# Nanobody binding to the DUF6894 domain-containing protein from Bosea

Target, DUF6894 domain-containing protein: MPRFFITSDDGNGAVSHDGPVEFPDRNTATRDAQSSLADVAREKLPGVRRFKSSVKVDDEAGDEVYRASLEFKGQTGAEIRMAADESSDEADRAADDVAASLRSKPS

Starting nanobody, numbered sequentially along the chain: QVQLQESGGGLVQPGGSLRLSCAASGSVFGIHYMGWYRQAPGKQRELVAAITRLGNPNYADSVKGRFTISRDNAKNTVYLQMNSLKPEDTAVYYCTARPFFMSSPYWGQGTQVTVSS

Modelled complex:
């Protein structure tokens, strides 16, 4: 059976899994890695606002046969309102700059 | 944070069978590999069998065709069916569970398997 090397990273550094892992084919190795990434994300997400993780699968020849990542970013209502206020302030400054530019143009 | 509870070891005659069980508890969602290692006196600990969360097994050459690993993800339990046992299979068998993002597995306390006439 073909063998694969799995590397995972949850933001605390890459982890190379022990030895090669046998799978019937690369699609099975890929599905196993993908499913594992999702399962661990499910466990970690309660209680965090951001989570980023990745997995890489290489074959015995050293060729990368699969890579995936998951990223979760949550915002509280306060964070959403703060971003809206910043965008409004930026739009106001841009409008003022345009108005000033138009006043200074030769007719 | 993961606790492993092994059962099913014992004394058996050559050619006999045993079934080992190991239940994981605690922070189990991240567990990807479950498996069994064994250690005979004076020898290094060796992999016997491991199985991924989706059920893809890996076996040591010395046990292929005689041992079968399986797991029940709903119960977070791994099983090792050991058939056609030989005196060379005598060892302490350790359950392992490895979370996907951890470099080190969790280990059980081990269960003795003795194959003797």
């Amino acid at each position: 059976m073909p063998r694969f090397f799995i590397t995972s990273d949850d933001g605390n550094g890459a982890v190379s899994h022990d030895g090669p892992v046998e799978f019937p084919d690369r699609n099975t190795a890929t599905r196993d890695a993908q499913s594992s990434l999702a399962d661990v994300a499910r466990e970690k997400l309660p209680g965090v606002r951001r989570f980023k993780s990745s997995v890489k699968v290489d074959d015995e020849a050293g060729d990368e046969v699969y890579r995936a990542s998951l990223e979760f970013k949550g915002q509280t209502g306060a964070e959403i309102r703060m971003a809206a206020d910043e965008s409004s302030d930026e739009a106001d400054r841009a409008a003022d700059d345009v108005a000033a530019s138009l006043r200074s143009k030769p007719s | 944070q993961v606790q492993l509870q092994e059962s099913g070891g014992g004394l058996v005659q050559p050619g006999g069978s045993l079934r080992l069980s190991c239940a994981a508890s605690g922070s189990v969602f991240g567990i990807h590999y479950m498996g069994w290692y064994r250690q005979a006196p004076g020898k290094q600990r060796e992999l016997v069998a491991a199985i991924t969360r989706l059920g893809n097994p890996n076996y040591a050459d010395s046990v292929k065709g005689r041992f079968t690993i399986s797991r029940d993800n709903a119960k977070n339990t791994v099983y090792l069916q050991m058939n056609s046992l030989k005196p060379e299979d005598t060892a302490v068998y350790y359950c392992t569970a490895r979370p996907f993002f951890m470099s080190s597995p969790y280990w059980g306390q081990g269960t003795q398997v003795t194959v003797s006439s």

Structures and binding effects alike are computed predictions here; none has been measured.

## Step 1: p.His32Phe

How does the starting design respond when His32, in CDR1, becomes Phe?

Prediction: affinity is essentially unchanged, so the starting design remains the running best. His32 hydrogen-bonds to the target's Asp32 and Ser36. Phe32 gives up both bonds and instead rests against the target's Ile6, His17 and Asp32. Gaining nonpolar contact while losing polar bonds may roughly balance out.

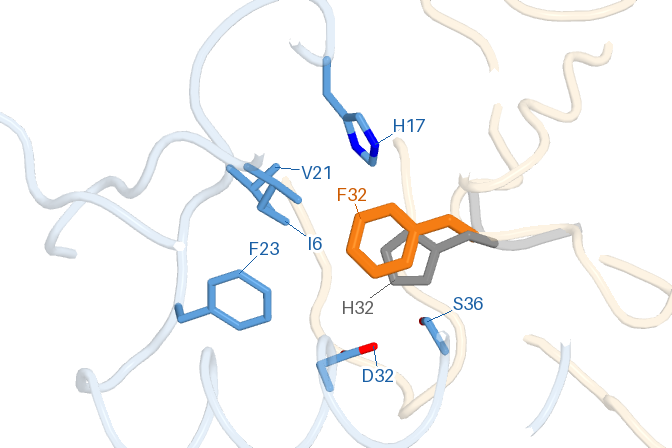
Close-up of p.His32Phe, with the old side chain in gray, the new one in orange, and target residues Ile6, His17, Val21, Phe23, Asp32 and Ser36 in blue. Dashes in these pictures mark polar contacts in a single prediction; the discussion ignores those that don't recur across predictions.

## Step 2: p.Arg53Asn, p.Asn56Tyr and p.Phe101Tyr

What follows from changing two CDR2 residues and one CDR3 residue together?

Prediction: the triple mutant is a weaker binder, and the running best stays as it was. Before the change, Arg53 forms a salt bridge with the target's Asp39, Asn56 touches Phe23, and Phe101 lies against Ser8, Asp9, Asp10, Val40 and Ser53. The new side chains have no reliable modelled placement. Uncharged Asn cannot replace the salt bridge, which may contribute, but the three mutations are not separated.

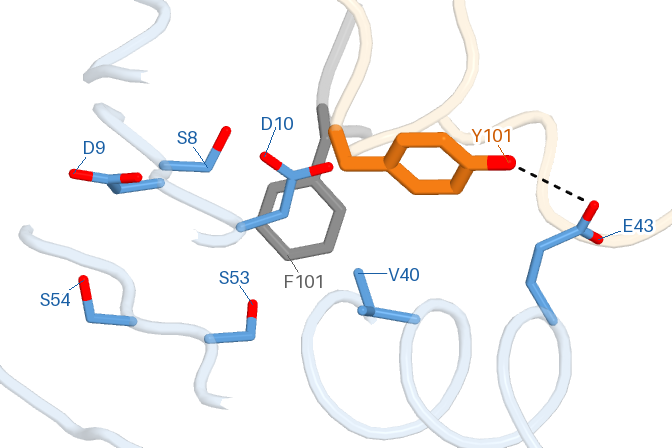
Close-up of p.Phe101Tyr, with target residues Ser8, Asp9, Asp10, Val40, Glu43, Ser53 and Ser54.

## Step 3: p.Phe29Tyr, p.Thr52Val and p.Pro57Leu

Can the binder take a new CDR1 aromatic along with two more nonpolar CDR2 residues?

Prediction: affinity falls sharply, and the running best is kept. In that design, Phe29 lies against the target's Glu43 and its backbone hydrogen-bonds there. Thr52 touches Phe23 and Asp32 and hydrogen-bonds to Asp32, while Pro57 only grazes Glu22. The variant's own contacts cannot be trusted. Val lacks the hydroxyl that Thr offers Asp32, a plausible part of the loss, though no single mutation can be blamed.

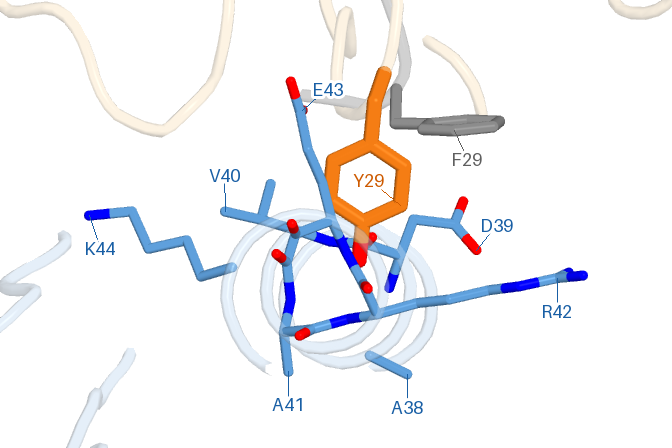
Close-up of p.Phe29Tyr, the variant laid onto the earlier design's pose, with target residues Ala38, Asp39, Val40, Ala41, Arg42, Glu43 and Lys44.

## Step 4: p.Gly30Asn, p.Asn58Ser and p.Phe100Leu

What if one residue in each of the three CDRs changes at once?

Prediction: this variant is expected to be a weaker binder, and it is not carried forward. Gly30 makes a backbone hydrogen bond to the target's Glu43, and the Asn58 side chain bonds to the backbone of Glu22. Phe100 sits among Ile6, Ser8, His17, Ser36, Val40 and Val55. No dependable pose shows what replaces these contacts. Leu is nonpolar but smaller than Phe and not aromatic, so it may fill that site less well; the shares of the loss remain unknown.

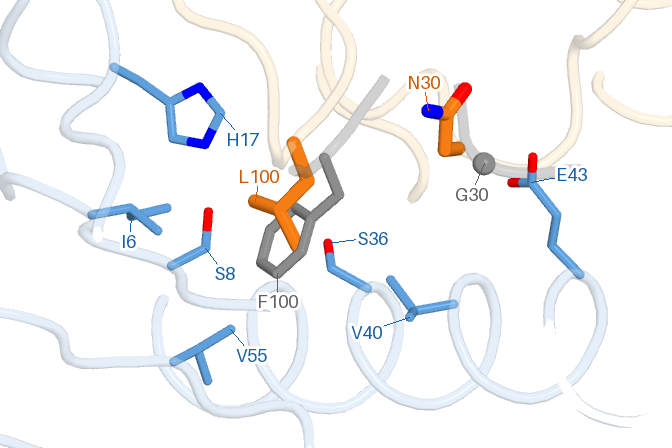
Close-up of p.Phe100Leu and p.Gly30Asn, with target residues Ile6, Ser8, His17, Ser36, Val40, Glu43 and Val55.

## Step 5: p.Phe100Leu, p.Phe101Asn and p.Met102Tyr

How does the running best fare with three consecutive CDR3 residues replaced?

Prediction: it binds worse, and the earlier design is retained. Phe100 and Phe101 together cover much of the target's surface around Ser8 and Val40, whereas Met102 makes only slight contact with Val15. The replacements are not confidently placed. Polar Asn is a poor substitute for Phe beside Val40, which may matter, but the triple change does not isolate it.

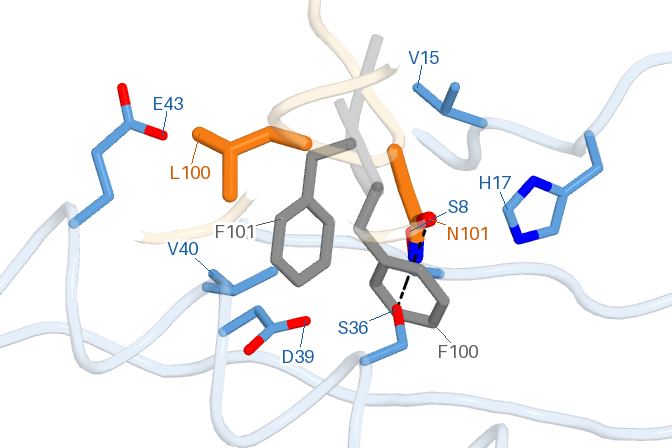
Close-up of p.Phe100Leu and p.Phe101Asn, with target residues Ser8, Val15, His17, Ser36, Asp39, Val40 and Glu43.

## Step 6: p.Asn56Lys

What does a positive charge do at position 56 in CDR2?

Prediction: a large loss of affinity, so the running best does not change. Asn56 rests against the target's Phe23, and the model finds no trustworthy position for Lys56. This is a single mutation, so the loss belongs to it. One possible reason is that a charged side chain is costly to bury against an aromatic ring, though the missing pose leaves this open.

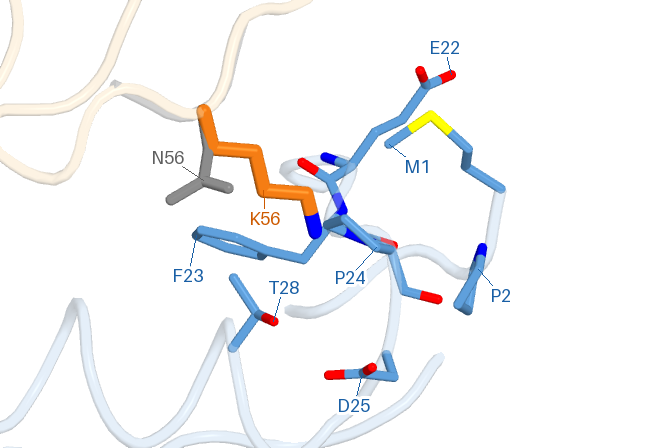
Close-up of p.Asn56Lys, the variant laid onto the earlier design's pose, with target residues Met1, Pro2, Glu22, Phe23, Pro24, Asp25 and Thr28.

## Step 7: p.Pro57Ala

Does it matter if the CDR2 proline at position 57 is trimmed to Ala?

Prediction: hardly at all; predicted affinity holds steady, and the running best is left in place. Both Pro57 and Ala57 come only marginally near the target's Glu22. Elsewhere, Arg53 loses some contact with Asp39 and Leu54 loses contact with Arg31, yet the prediction does not register a cost. Position 57 probably contributes little directly.

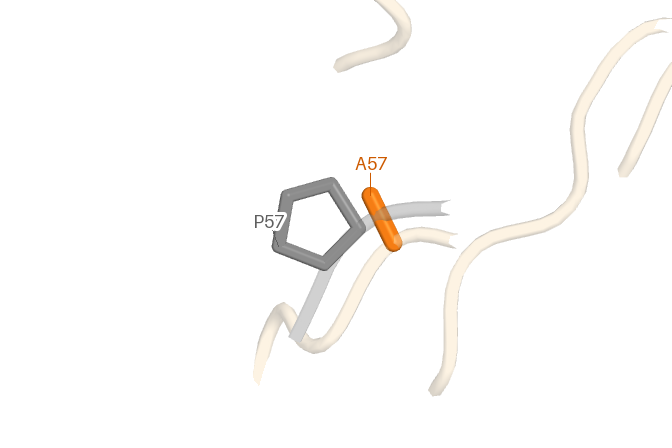
Close-up of p.Pro57Ala, where no target residue is close enough to be drawn.

## Step 8: p.Leu54Tyr, p.Pro57Arg and p.Phe101His

What is the effect of two larger CDR2 side chains combined with His in CDR3?

Prediction: affinity drops by a large margin, and the mutations are discarded. Leu54 lies against the target's Arg31, Asp32 and Ser35, and Phe101 covers Ser8, Asp9, Asp10, Val40 and Ser53. The new contacts are unresolved. His is more polar than Phe and may suit Val40 less well, but any of the three mutations could be responsible.

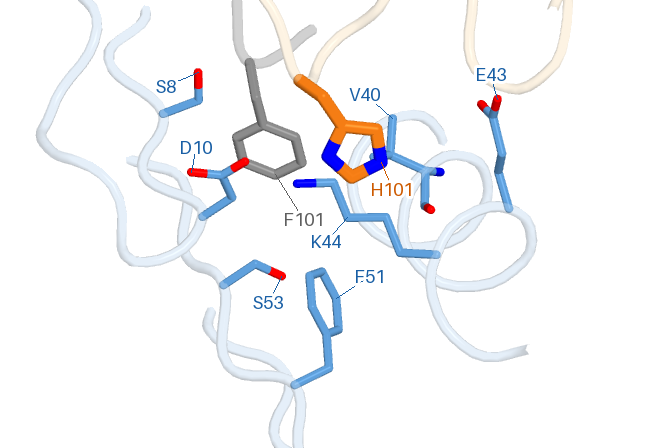
Close-up of p.Phe101His, the variant laid onto the earlier design's pose, with target residues Ser8, Asp10, Val40, Glu43, Lys44, Phe51 and Ser53.

## Step 9: p.Leu54Phe, p.Asn56Met and p.Phe101Thr

Would Phe and Met in CDR2 work alongside Thr in CDR3?

Prediction: this is expected to be a far weaker binder, leaving the running best untouched. The residues replaced are Leu54, beside the target's Arg31, Asp32 and Ser35; Asn56, against Phe23; and Phe101, spread over Ser8, Asp9, Asp10, Val40 and Ser53. No firm placement exists for their successors. Thr is much smaller than Phe and could leave part of that surface uncovered, but the loss cannot be divided among the mutations.

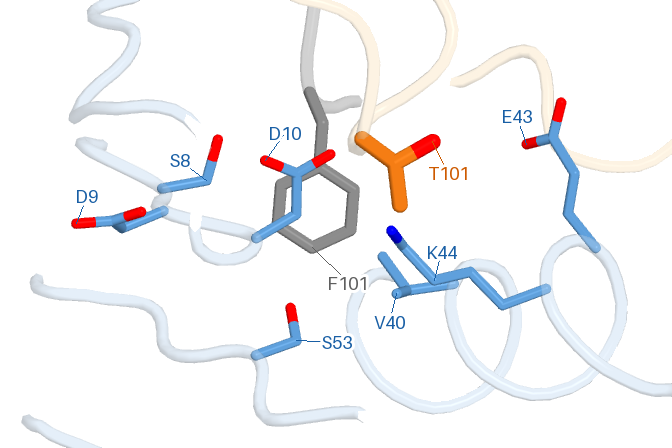
Close-up of p.Phe101Thr, with target residues Ser8, Asp9, Asp10, Val40, Glu43, Lys44 and Ser53.

## Step 10: p.Ser27Lys

Can a Lys at position 27, in CDR1, make use of the acidic target residue nearby?

Prediction: there is no appreciable change, and the running best continues unaltered. Ser27 makes only slight contact with the target's Glu43, and Lys27 settles into no lasting contact at all. The opposite charges therefore bring no visible benefit. Leu54 also loses its contact with Arg31, again without a clear predicted penalty.

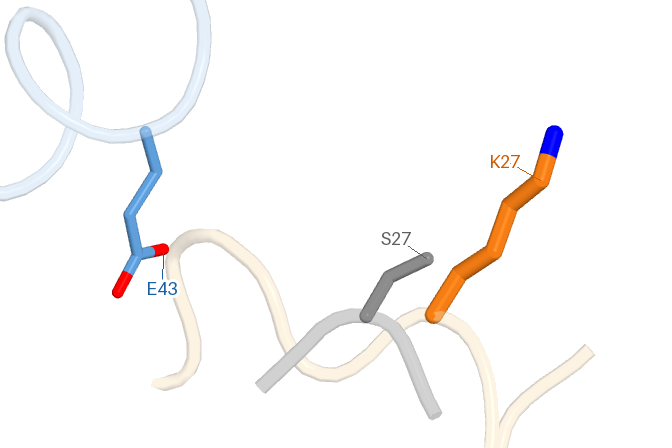
Close-up of p.Ser27Lys, with target residue Glu43.

## Step 11: p.Tyr33Arg, p.Arg53Tyr and p.Phe100Asp

What happens when charge is added at positions 33 and 100 and removed at position 53?

Prediction: a severe loss, with the running best retained. Tyr33 contacts the target's His17 and Val21 and hydrogen-bonds to His17; Arg53 pairs with Asp39; Phe100 occupies a largely nonpolar site that includes Ile6, Val40 and Val55. The variant's pose is unreliable. Negatively charged Asp is poorly suited to nonpolar surroundings, a likely contributor, though the other two mutations may also be costly.

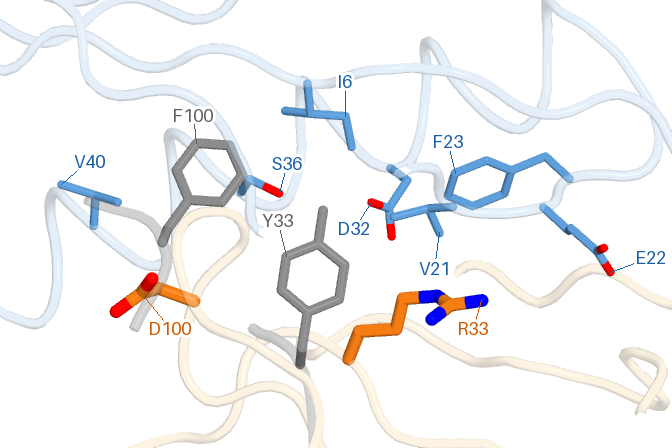
Close-up of p.Phe100Asp and p.Tyr33Arg, with target residues Ile6, Val21, Glu22, Phe23, Asp32, Ser36 and Val40.

## Step 12: p.Pro99Ala, p.Met102Val and p.Ser103Pro

What does CDR3 do when a proline is removed at position 99 and another introduced at position 103?

Prediction: affinity increases, and this triple mutant becomes the running best. Direct contacts at the mutated positions stay slight: Ala99 near the target's His17, Val102 and Pro103 near Val15. Elsewhere, His32 and Tyr33 gain hydrogen bonds to His17, the latter to its backbone, and the Phe101 backbone gains one to Ser8. Phe100 loses its backbone bond to Ser8. Moving a proline may change the loop's preferred shape, but the contacts do not reveal which mutation helps.

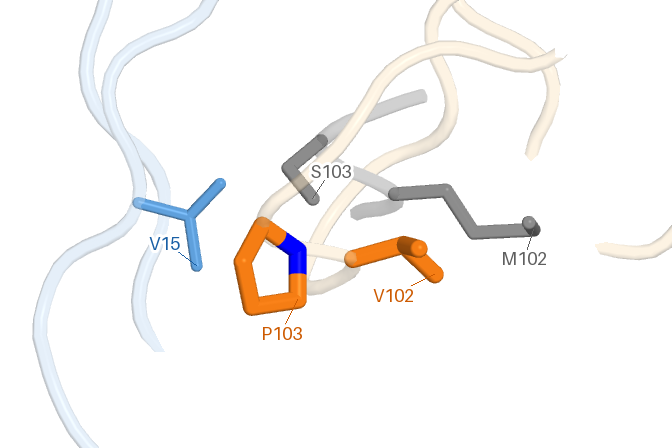
Close-up of p.Ser103Pro and p.Met102Val, with target residue Val15.

## Step 13: p.Phe29Tyr, p.Gly30Trp and p.Val102Ile

How does the updated design handle a bulky Trp in CDR1, with smaller changes on either side?

Prediction: it binds far worse, so the step 12 design stays in front. Trp30 gains contact with the target's Val40 and Glu43, but the Gly30 backbone bond to Glu43 disappears and Tyr29 merely brushes Glu43. The whole pose shifts, and His32 loses its contacts with Ile6 and His17. Trp's bulk may force that shift, although the three mutations arrive together.

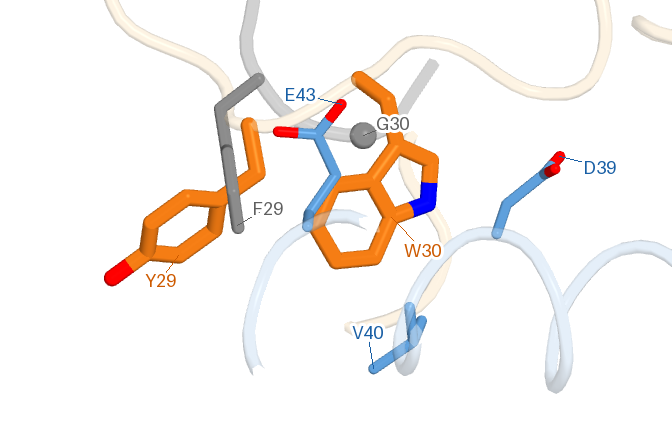
Close-up of p.Gly30Trp and p.Phe29Tyr, the old binder laid onto the new pose, with target residues Asp39, Val40 and Glu43.

## Step 14: p.His32Phe

What does Phe at CDR1 position 32 do now that CDR3 carries Ala99, Val102 and Pro103?

Prediction: the mutant is a better binder, and it becomes the running best. His32 touched the target's Ile6 and His17 and hydrogen-bonded to His17 and Asp32; Phe32 lies against His17 and Val21. The Gly30 backbone bond moves from Glu43 to Asp39, and the Arg53 backbone gains a bond to Asp32. Asn58 loses its bond to the Glu22 backbone. Nonpolar Phe suits Val21, but the neutral result in step 1 suggests that its value depends on the surrounding CDR3.

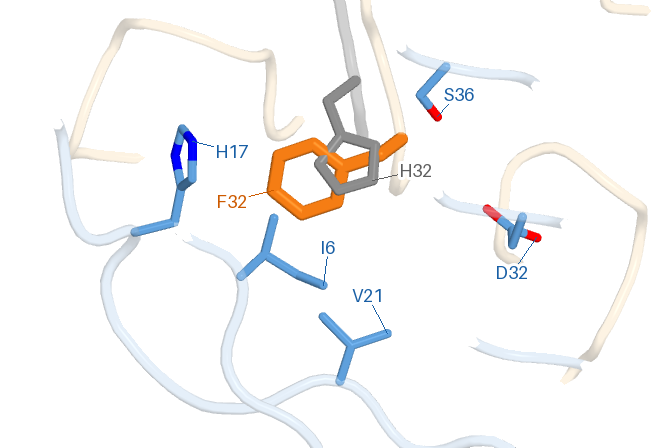
Close-up of p.His32Phe in the later design, with target residues Ile6, His17, Val21, Asp32 and Ser36.

## Step 15: p.Phe29Ser

Is a small polar side chain enough at position 29 in CDR1?

Prediction: affinity decreases, and Phe29 is kept. It lies against the target's Val40, Glu43 and Lys44. Ser29 hydrogen-bonds to Glu43 but no longer reaches Val40 or Lys44, and the Gly30 backbone bond to Asp39 is lost. The new polar bond probably does not repay the lost nonpolar contact.

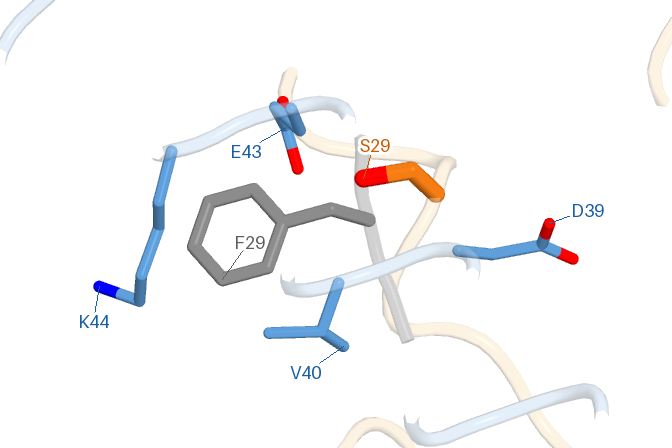
Close-up of p.Phe29Ser, with target residues Asp39, Val40, Glu43 and Lys44.

## Step 16: p.Phe100Asn

What becomes of the running best if CDR3's Phe100 alone turns polar?

Prediction: the loss is large, and the mutation is dropped. Phe100 sits against the target's Ser8, Ser36, Leu37, Val40 and Val55; Asn100 has no dependable placement. Asn is smaller and polar, which probably suits this largely nonpolar site badly. Here the effect can be assigned to position 100 itself.

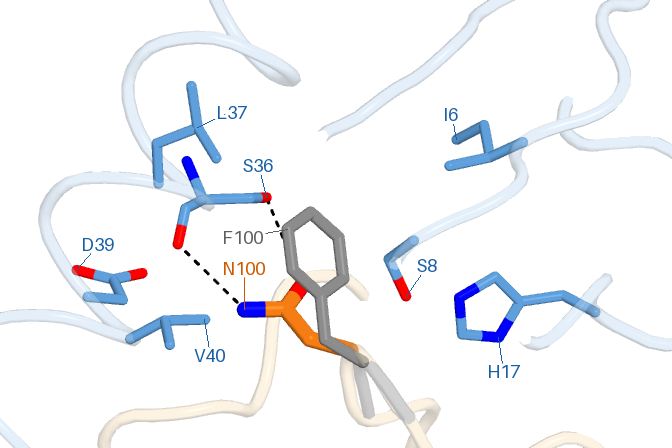
Close-up of p.Phe100Asn, with target residues Ile6, Ser8, His17, Ser36, Leu37, Asp39 and Val40.

## Step 17: p.Phe29Ser, p.Asn56Thr and p.Pro57Ala

Does Ser29 fare any differently with Thr56 and Ala57 beside it?

Prediction: affinity comes out about level with the running best, which is retained. Ser29 again gives up the target's Val40 and Lys44. Thr56, however, makes firmer contact with Met1 and Phe23 than Asn56 did, while position 57 stays marginal. The CDR2 changes may offset the cost of Ser29 seen in step 15, but Thr56 is never tested alone.

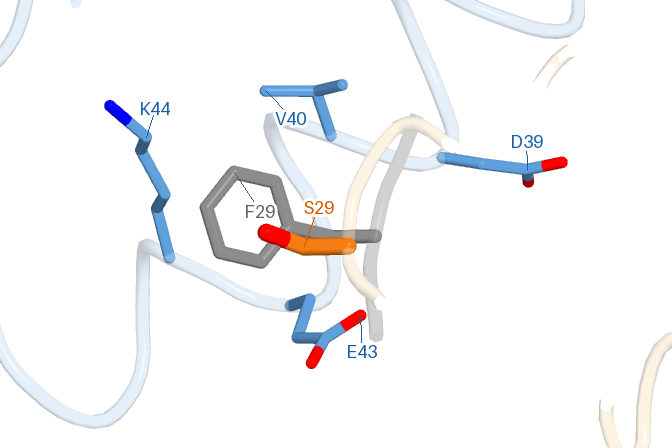
Close-up of p.Phe29Ser in the triple mutant, with target residues Asp39, Val40, Glu43 and Lys44.

## Step 18: p.Phe29Ser, p.Asn58Ser and p.Phe100Leu

And if Ser29 is joined by Ser58 and Leu100 instead?

Prediction: this combination is a weaker binder, and it goes no further. Leu100 keeps contact with the target's Ser8 and Ser36 but loses Leu37, Val40 and Val55. Ser58 touches Glu22 without the hydrogen bond Asn58 makes. Leu's smaller side chain may explain its reduced reach, though Ser29 already carries a predicted cost of its own.

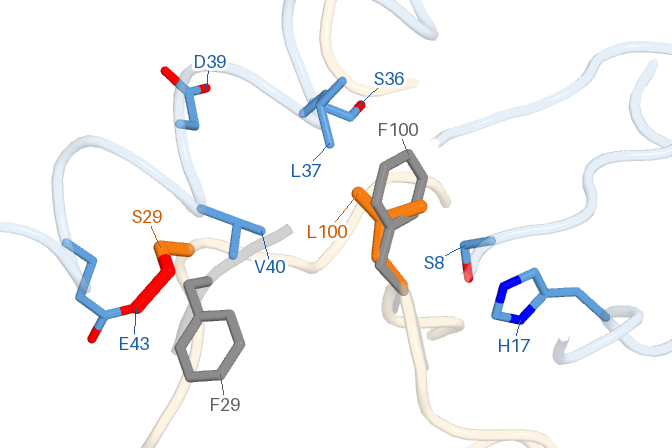
Close-up of p.Phe100Leu and p.Phe29Ser, with target residues Ser8, His17, Ser36, Leu37, Asp39, Val40 and Glu43.

## Step 19: p.Phe29Gly, p.Phe32Tyr and p.Phe101Leu

What is the result of altering three Phe residues, two in CDR1 and one in CDR3?

Prediction: affinity falls heavily, and the running best survives. Gly29 keeps only a backbone bond to the target's Glu43. Tyr32 gains a hydrogen bond to His17 but loses Val21. Leu101 retains the backbone bond to Ser8 yet loses Val40. Less nonpolar coverage is a reasonable explanation for the set as a whole, not for any one member.

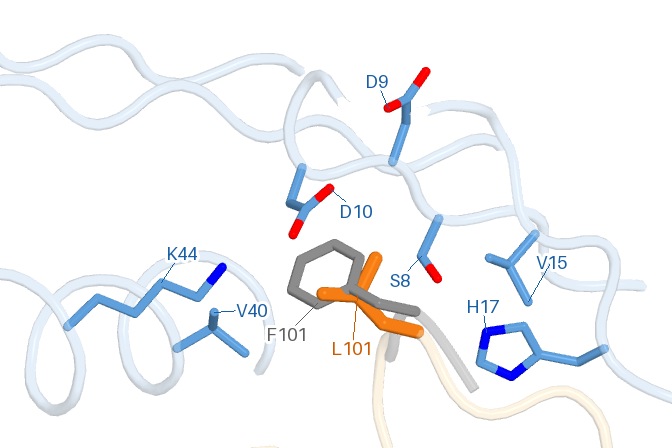
Close-up of p.Phe101Leu, with target residues Ser8, Asp9, Asp10, Val15, His17, Val40 and Lys44.

## The design that remains

The overall best is the step 14 design, which carries p.His32Phe, p.Pro99Ala, p.Met102Val and p.Ser103Pro. It is predicted to bind far better than the starting nanobody, with moderate confidence in its modelled interface.

Final nanobody: QVQLQESGGGLVQPGGSLRLSCAASGSVFGIFYMGWYRQAPGKQRELVAAITRLGNPNYADSVKGRFTISRDNAKNTVYLQMNSLKPEDTAVYYCTARAFFVPSPYWGQGTQVTVSS

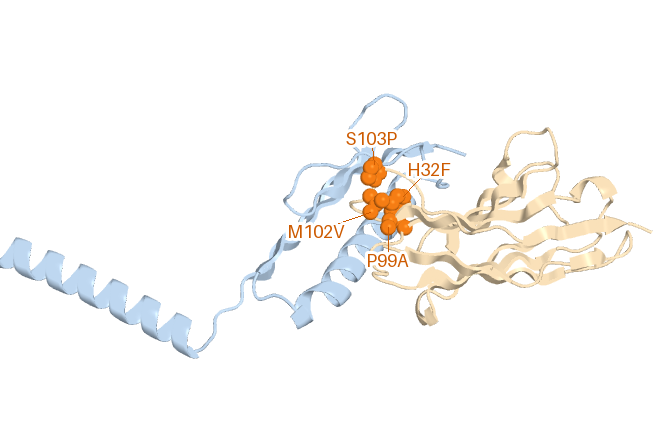
The whole final complex, with the target in pale blue, the binder in pale orange, and the side chains that differ from the start as orange spheres.

## What this target wants from a binder

The predictions favor a large aromatic side chain at position 100, set against the target's Ser8, Ser36, Leu37, Val40 and Val55. Asn alone is costly there, and every combination containing Leu or Asp also loses. Phe is also the safest choice at 101, beside Ser8, Asp9, Asp10 and Val40, though its replacements were only ever tested in company.

In CDR1, Phe29 is favored over Ser alone for its contact with Val40 and Lys44. Phe32 helps once CDR3 has been remodelled, so the two regions are best considered together. Trp at 30 is a risk, seen only in a combination.

In CDR2, keeping Arg53 opposite Asp39 and Thr52 near Asp32 makes chemical sense, but neither was tested by itself. Lys at 56, near Phe23, is to be avoided; Thr there looks tolerable in one combination. Positions 27 and 57 accept the single changes tried, with little predicted effect.

For CDR3, the predictions favor Ala99, Val102 and Pro103 as a set, with no way to say which matters most. In the final model, the loop's backbone bonds to His17 and Asp18, while Arg98 and Ser104 add side-chain bonds around Asp18. Overall, the advice is to preserve the nonpolar contact around Val40, match charge where the target offers Asp39, and avoid placing polar or charged groups where Phe100 sits.